# Fitting a minibinder to a Thermus Roadblock/LAMTOR2 domain

A protein surface made largely of helices poses a problem of fit. At this site on a Roadblock/LAMTOR2 domain-containing protein from Thermus, alanine, proline, leucine and isoleucine lay among threonines and charged residues. A binder had to cover the nonpolar groups while leaving their polar neighbours with partners or access to water.

Target sequence: MVGAEAIEALGREILEALKRRTGAEGEGYVLWGLTPAELITSLTGLAKEVPALVPRLPLYAERIRQGGFTLLVLLVGQEGEVYLVGTEAPLELLPRGVA

Starting minibinder, 94 residues: MRINIADLLAVIKRIPDPSAVIRFVFAFLSLLYEDIRENAESRRELREEAREALEVVREFREYERQKRFSEEERREFDRILREFERAFREMIRA

Modelled complex:
């Protein structure tokens, strides 16, 4: 089955497009989960290491809920600005049998 | 499903706005409810996951007790927690 490597490759493609569109310099992150709840769990883990994300978490959790996102791409700029793209990972890329 | 409640609590303690904490908790519990409902593969698995979700609600109640909220914020938070507590208990009964 398609695994995490393919999902991360998709996320990296999205990150590069985000960098081109914004022109921003910064650290990029690709987060995913099998479900939106798991994605929020991944996001909270990242927020422990990236303080700029903490005050934004309620907004991002709501966006994840409303969009049903399982893939989240973040670009965190040097001044703490955050650019973000969320989407559902294509079903063919998700590991089978995990809920 | 894996829930790291310690991570969740560590992060929400750092969110300065109590209303934002409440919105975060609502969004997370809503998604947890839907995930359990849509993805449990057996009646036993459903019950096990709902029991774990009730432990998450209990941890958020403990956080609520320890944190200073306005009376209005506390009523809102408690209403949300009771709503999800009831919903997860219904999963266990059903």
């Amino acid at each position: 089955m398609v695994g995490a490597e393919a999902i991360e490759a998709l996320g990296r493609e999205i990150l590069e497009a985000l960098k081109r569109r914004t022109g921003a310099e910064g650290e990029g992150y690709v987060l995913w989960g099998l479900t939106p709840a798991e994605l929020i769990t991944s996001l909270t883990g990242l927020a422990k290491e990236v303080p700029a994300l903490v005050p934004r978490l309620p907004l991002y959790a709501e966006r994840i809920r409303q969009g049903g996102f399982t893939l989240l791409v973040l670009l965190v700029g040097q001044e703490g600005e955050v650019y973000l793209v969320g989407t559902e990972a294509p079903l063919e890329l998700l590991p089978r049998g995990v809920a | 499903m894996r829930i790291n409640i310690a991570d969740l609590l560590a992060v929400i303690k750092r969110i300065p706005d109590p209303s934002a904490v409440i919105r975060f908790v609502f969004a997370f519990l809503s998604l947890l409810y839907e995930d359990i409902r849509e993805n449990a593969e057996s009646r036993r698995e459903l019950r096990e996951e709902a029991r774990e979700a009730l432990e998450v609600v209990r941890e958020f109640r403990e956080y609520e007790r320890q944190k200073r909220f306005s009376e209005e914020e506390r009523r809102e938070f408690d209403r949300i927690l009771r709503e999800f507590e009831r919903a997860f208990r219904e999963m266990i009964r059903a």

All structures and effects on binding here were computed rather than measured, with each verdict resting on how a predicted interface was rated.

In the starting model, the binder's first helix lay against target T44, A47, K48, V54 and L57. The following loop reached target P58, and the second helix ran from there past target A61 and I40 to T35. Each design made one edit to the best design so far.

## The faces of the first and second helices

The edit F26→I, in the binder's second helix, was predicted to be deleterious. The phenylalanine had only grazed target R65, and the isoleucine made no lasting contact with the target. So marginal a contact hardly explained the loss, and an effect on the binder's own packing was possible. F26 was kept.

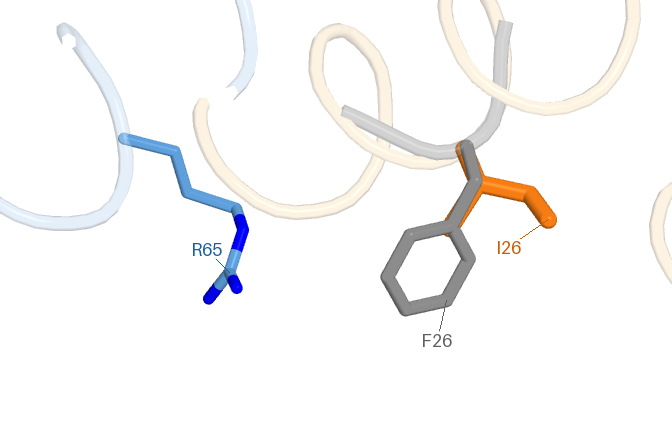
Binder edit F26→I near target R65, with the old side chain in gray, the new one in orange and the target in blue. Dashes in these pictures mark polar contacts in a single prediction; some don't hold up in repeat predictions, and the text doesn't count them.

With V11→Y in the first helix, predicted binding was much weaker. The valine had nestled against target T44, A47 and L57, whereas the tyrosine variant could not be placed on the target with confidence. A space that suited a small branched side chain probably had no room for a phenol ring.

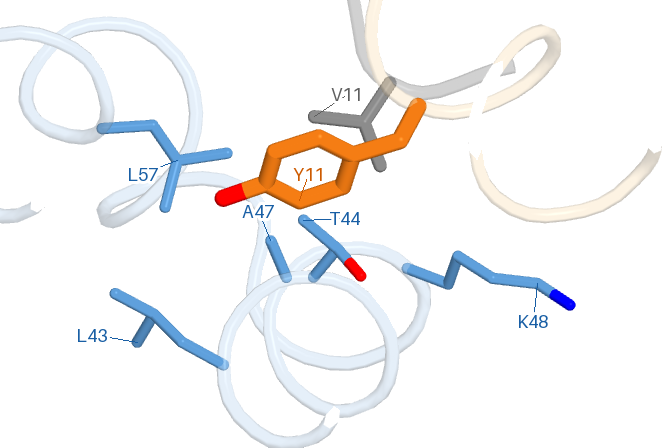
Binder edit V11→Y, overlaid on the earlier pose, with target T44, A47, K48 and L57.

In the second helix, A20→I was expected to reduce affinity sharply. The alanine's methyl group had rested on target P58, and after the edit no reliable arrangement of the complex emerged. Isoleucine branches right beside the backbone, which may have been awkward at this point in the helix.

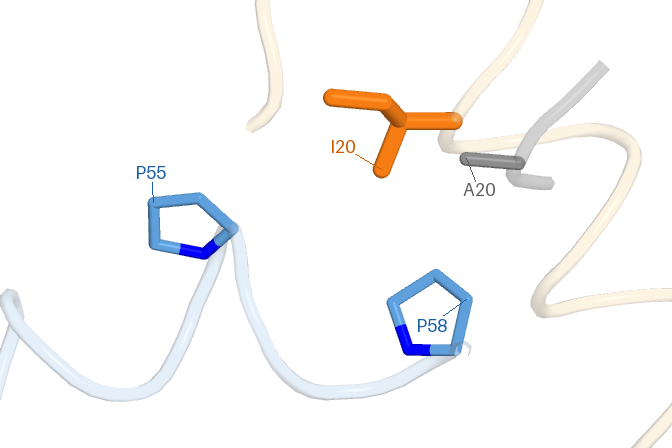
Binder edit A20→I beside target P55 and P58.

Farther along that helix, L31→F was predicted to be strongly deleterious. The leucine had fitted among target P36, A37, I40 and R65, but with phenylalanine the binder's placement became uncertain. Both side chains are hydrophobic, so the likely difficulty was the size and flat shape of the ring.

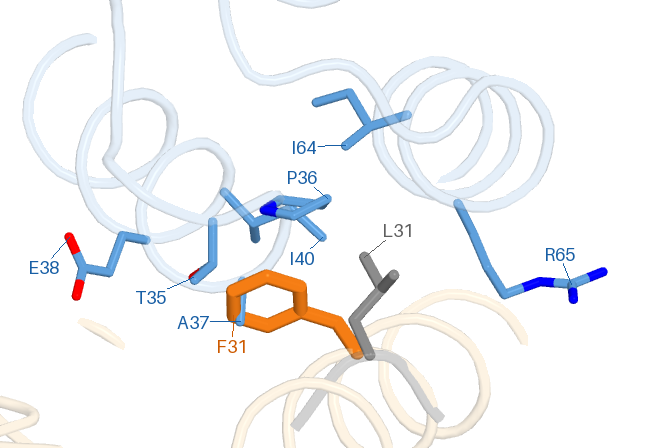
Binder edit L31→F, superimposed on the earlier pose, among target P36, A37, I40, I64 and R65.

## The rim of the interface and a loop beyond it

Predicted binding was essentially unchanged by L8→A in the first helix. The leucine had leaned on target T44, which the alanine only brushed. Elsewhere, binder D35 gained a hydrogen bond to target T35 and a contact with target A37. Either the leucine contributed little or these gains offset its removal. The edit was not carried forward.

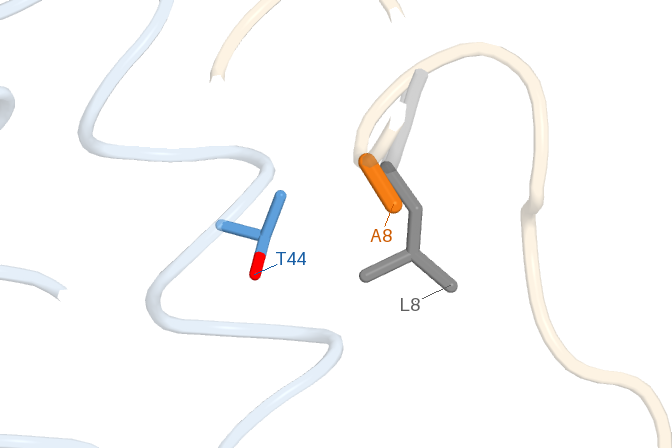
Binder edit L8→A next to target T44.

The loop edit E41→D was predicted to be neutral. Neither side chain touched the target consistently, and shortening it while keeping the negative charge presumably left the interface much as it was. The starting sequence remained the best design so far.

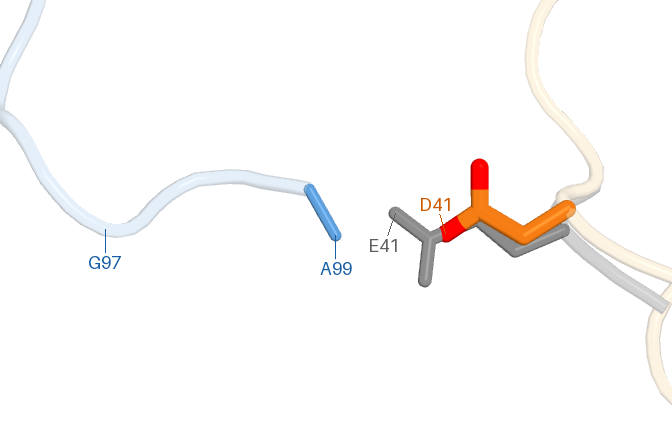
Binder edit E41→D, shown with target G97 and A99.

D35→Y, in the second helix, greatly reduced predicted binding. The aspartate had sat against target T35, and the tyrosine variant had no dependable binding position. A short carboxylate can accept a hydrogen bond from a threonine hydroxyl while staying partly in water, so it plausibly suited this polar edge better than a bulky ring did.

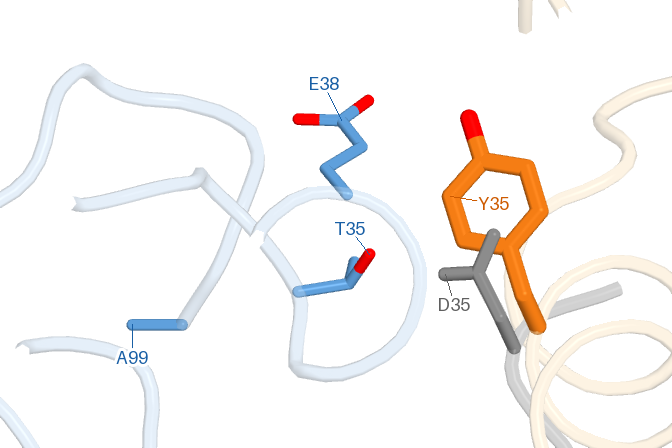
Binder edit D35→Y with target T35, E38 and A99.

Back in the first helix, R14→F was expected to cause a large drop in affinity. The arginine had lain against target V54, but the modelled complex with phenylalanine was too uncertain to assign contacts. Arginine offers a flexible hydrocarbon stem with a charged tip, a combination that a rigid ring apparently could not replace.

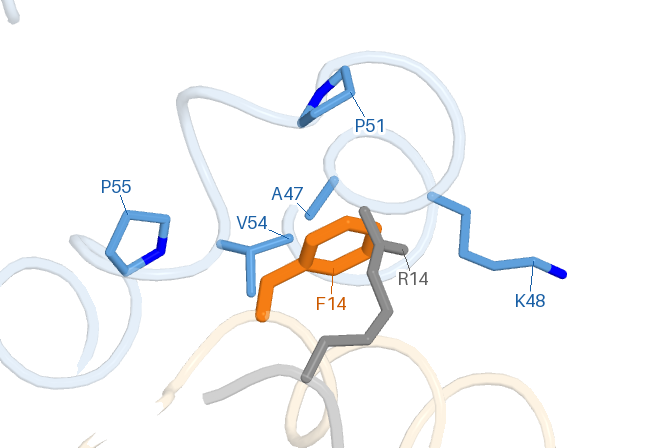
Binder edit R14→F, placed on the earlier pose, near target A47, K48, P51, V54 and P55.

At the same position, R14→A gave weaker predicted binding than the best design so far. The alanine scarcely reached target V54, and binder L8 lost its contact with target T44. The penalty was milder than with phenylalanine. Together, the two designs suggested that this position needed both reach and either flexibility or polarity, and R14 stayed.

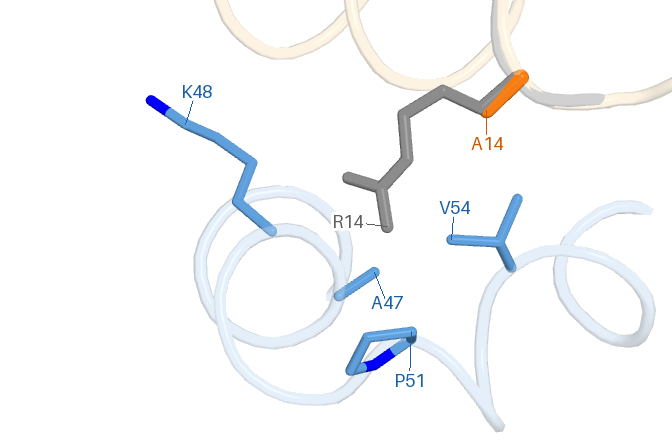
Binder edit R14→A with target A47, K48, P51 and V54.

## The central patch around target L57, P58 and A61

The second-helix edit A27→R was predicted to be highly deleterious. The alanine had met target A61, and with arginine the binder found no well-defined position. Contact between alanines lets helices approach closely, so a long, charged side chain probably crowded the junction. Repulsion from nearby target R65 may also have contributed.

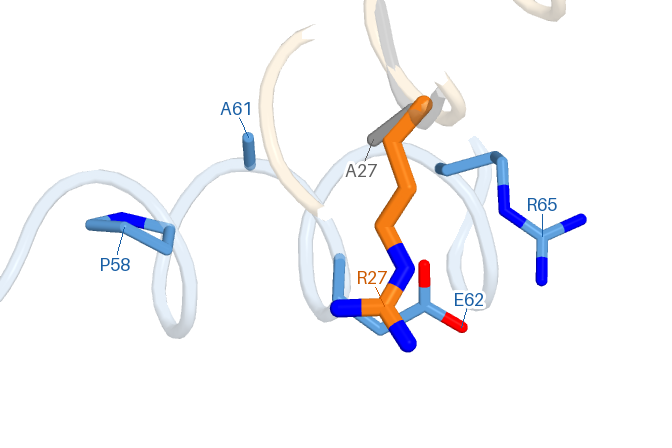
Binder edit A27→R, overlaid on the earlier pose, facing target P58, A61, E62 and R65.

Predicted binding was reduced by V11→I in the first helix. Like valine, the isoleucine touched target A47 and L57, but it exchanged the contact with target T44 for one with K48. Even one added carbon seemed to shift the fit. Alongside the larger penalty for tyrosine, this pointed to a tight size limit, and V11 was retained.

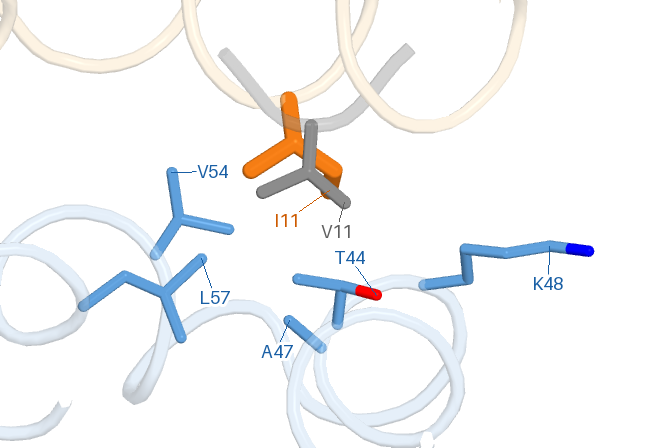
Binder edit V11→I among target T44, A47, K48, V54 and L57.

F24→I, in the second helix, made predicted binding far weaker. The phenylalanine had spanned the middle of the site, touching target I40, T44, L57, P58 and A61. The isoleucine variant yielded no trustworthy complex. Although still hydrophobic, the smaller, branched side chain probably could not cover the same ground.

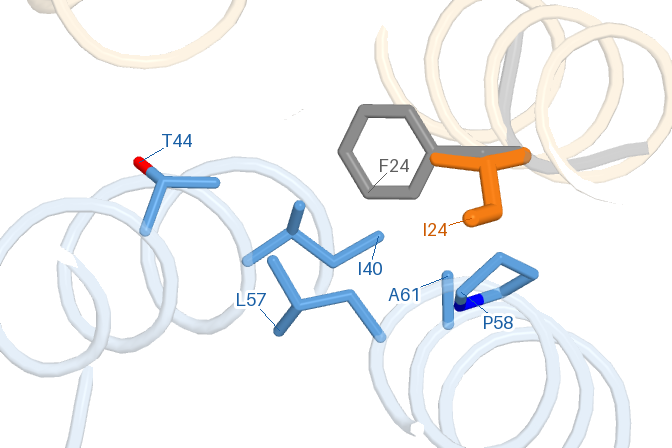
Binder edit F24→I, superimposed on the earlier pose, with target I40, T44, L57, P58 and A61.

A turn earlier in that helix, A20→L left predicted binding about the same. The leucine kept alanine's contact with target P58, and binder R23 gained a salt bridge to target E62, without a net benefit. Leucine and isoleucine are the same size, so the contrast with A20→I implicated the position of the branch more than bulk. The best design so far kept A20.

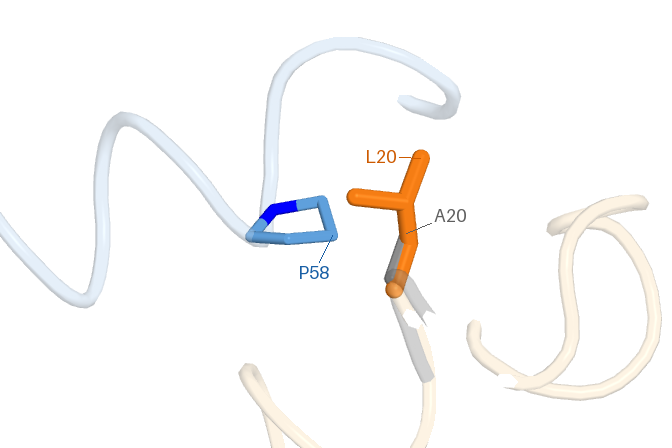
Binder edit A20→L beside target P58.

The edit F24→G was expected to reduce affinity severely. It removed the ring that had bridged from target I40 and T44 to L57, P58 and A61, and the binder could no longer be positioned reliably. Glycine also tends to destabilize helices, but the similar result with isoleucine made loss of the broad aromatic surface the simplest shared explanation.

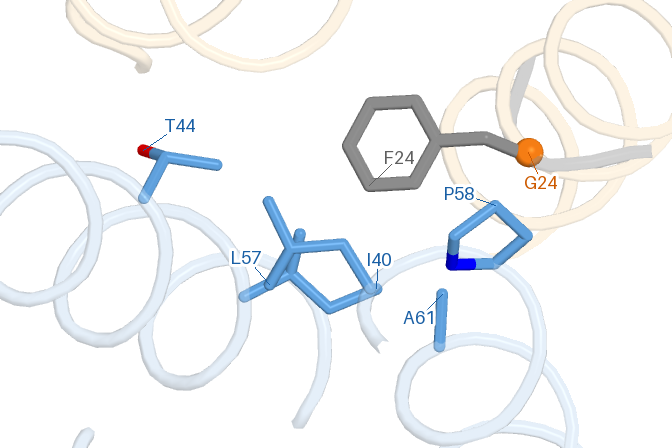
Binder edit F24→G, placed on the earlier pose, facing target I40, T44, L57, P58 and A61.

## The connecting loop and the far end of the second helix

I15→M, in the loop between the binder's first two helices, was predicted to be beneficial. The isoleucine had touched target P58, whereas the methionine reached both L57 and P58. Its longer, unbranched side chain probably adapted better to this nonpolar surface.

Other contacts shifted too. Binder P16 met target P55, binder A20 left target P58, and binder D35 gained a hydrogen bond to target T35 and a contact with target A37. The same D35 contacts had appeared with the neutral L8→A, so they did not by themselves guarantee a gain. The M15 variant became the best design so far.

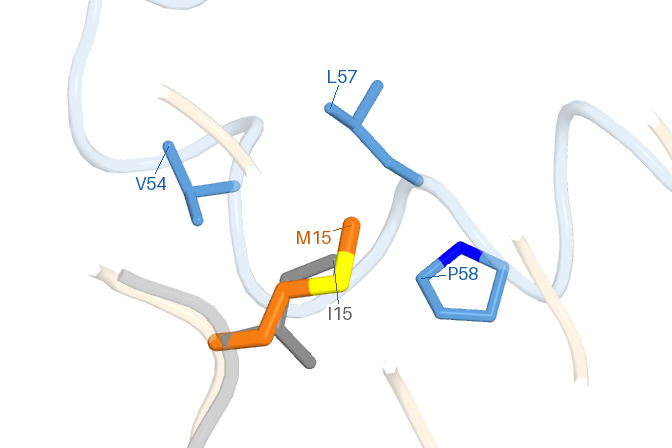
Binder edit I15→M with target V54, L57 and P58.

Added to the design carrying M15, L31→I in the second helix improved predicted binding further. The isoleucine preserved leucine's contacts with target P36, A37, I40 and R65 and also reached I64. Binder S30 came to rest against target R65, while binder F24 lost contact with target I40. Given the result with phenylalanine, this spot seemed to favor a compact aliphatic side chain, with isoleucine's branching giving the closer fit. The edit was kept.

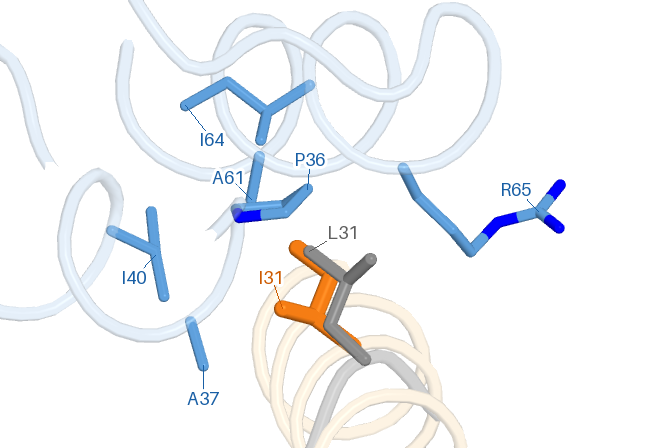
Binder edit L31→I among target P36, A37, I40, A61, I64 and R65.

## The interface as a whole

The best design overall combined I15→M and L31→I, and its predicted binding was much stronger than that of the starting binder. Its interface was modelled with confidence.

Final sequence: MRINIADLLAVIKRMPDPSAVIRFVFAFLSILYEDIRENAESRRELREEAREALEVVREFREYERQKRFSEEERREFDRILREFERAFREMIRA

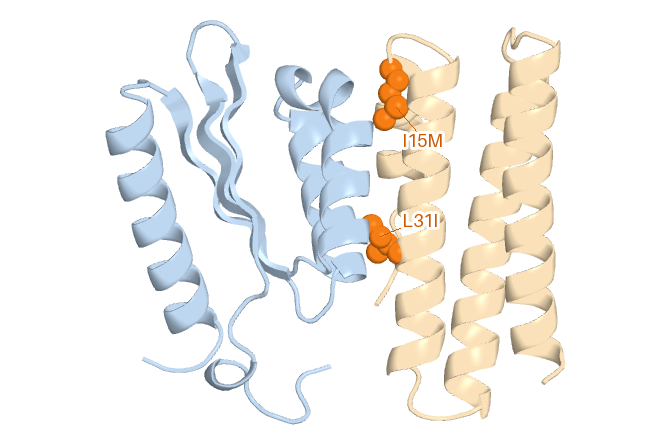
The whole final complex, with the target in pale blue, the binder in pale orange and the edited binder side chains M15 and I31 as orange spheres.

The predictions favored a closely fitted hydrophobic strip on the binder. It had a small valine at position 11 against target T44, A47, K48 and L57, a flexible methionine at 15 over target L57 and P58, and an aromatic ring at 24 across target L57, P58 and A61. The strip continued with alanine at 27 opposite target A61 and isoleucine at 31 among target P36, A37, I40, I64 and R65. Binder F28 covered target I40, although no edit tested it.

At the rim, the predictions favored keeping polar side chains. In the final model, binder R14 formed a hydrogen bond to the backbone of target K48, binder D35 formed one to target T35, and the untested binder D7 made a salt bridge with target K48. Binder positions 8 and 41 tolerated the smaller residues tried, and position 20 accepted leucine.

The binder changes to avoid, according to these predictions, were aromatic rings at 11, 14, 31 or 35, a long charged side chain at 27, isoleucine at 11, 20 or 26, trimming R14 to alanine, and loss of the ring at 24. Both predicted gains came from exchanging a nonpolar side chain for one of similar size and different shape.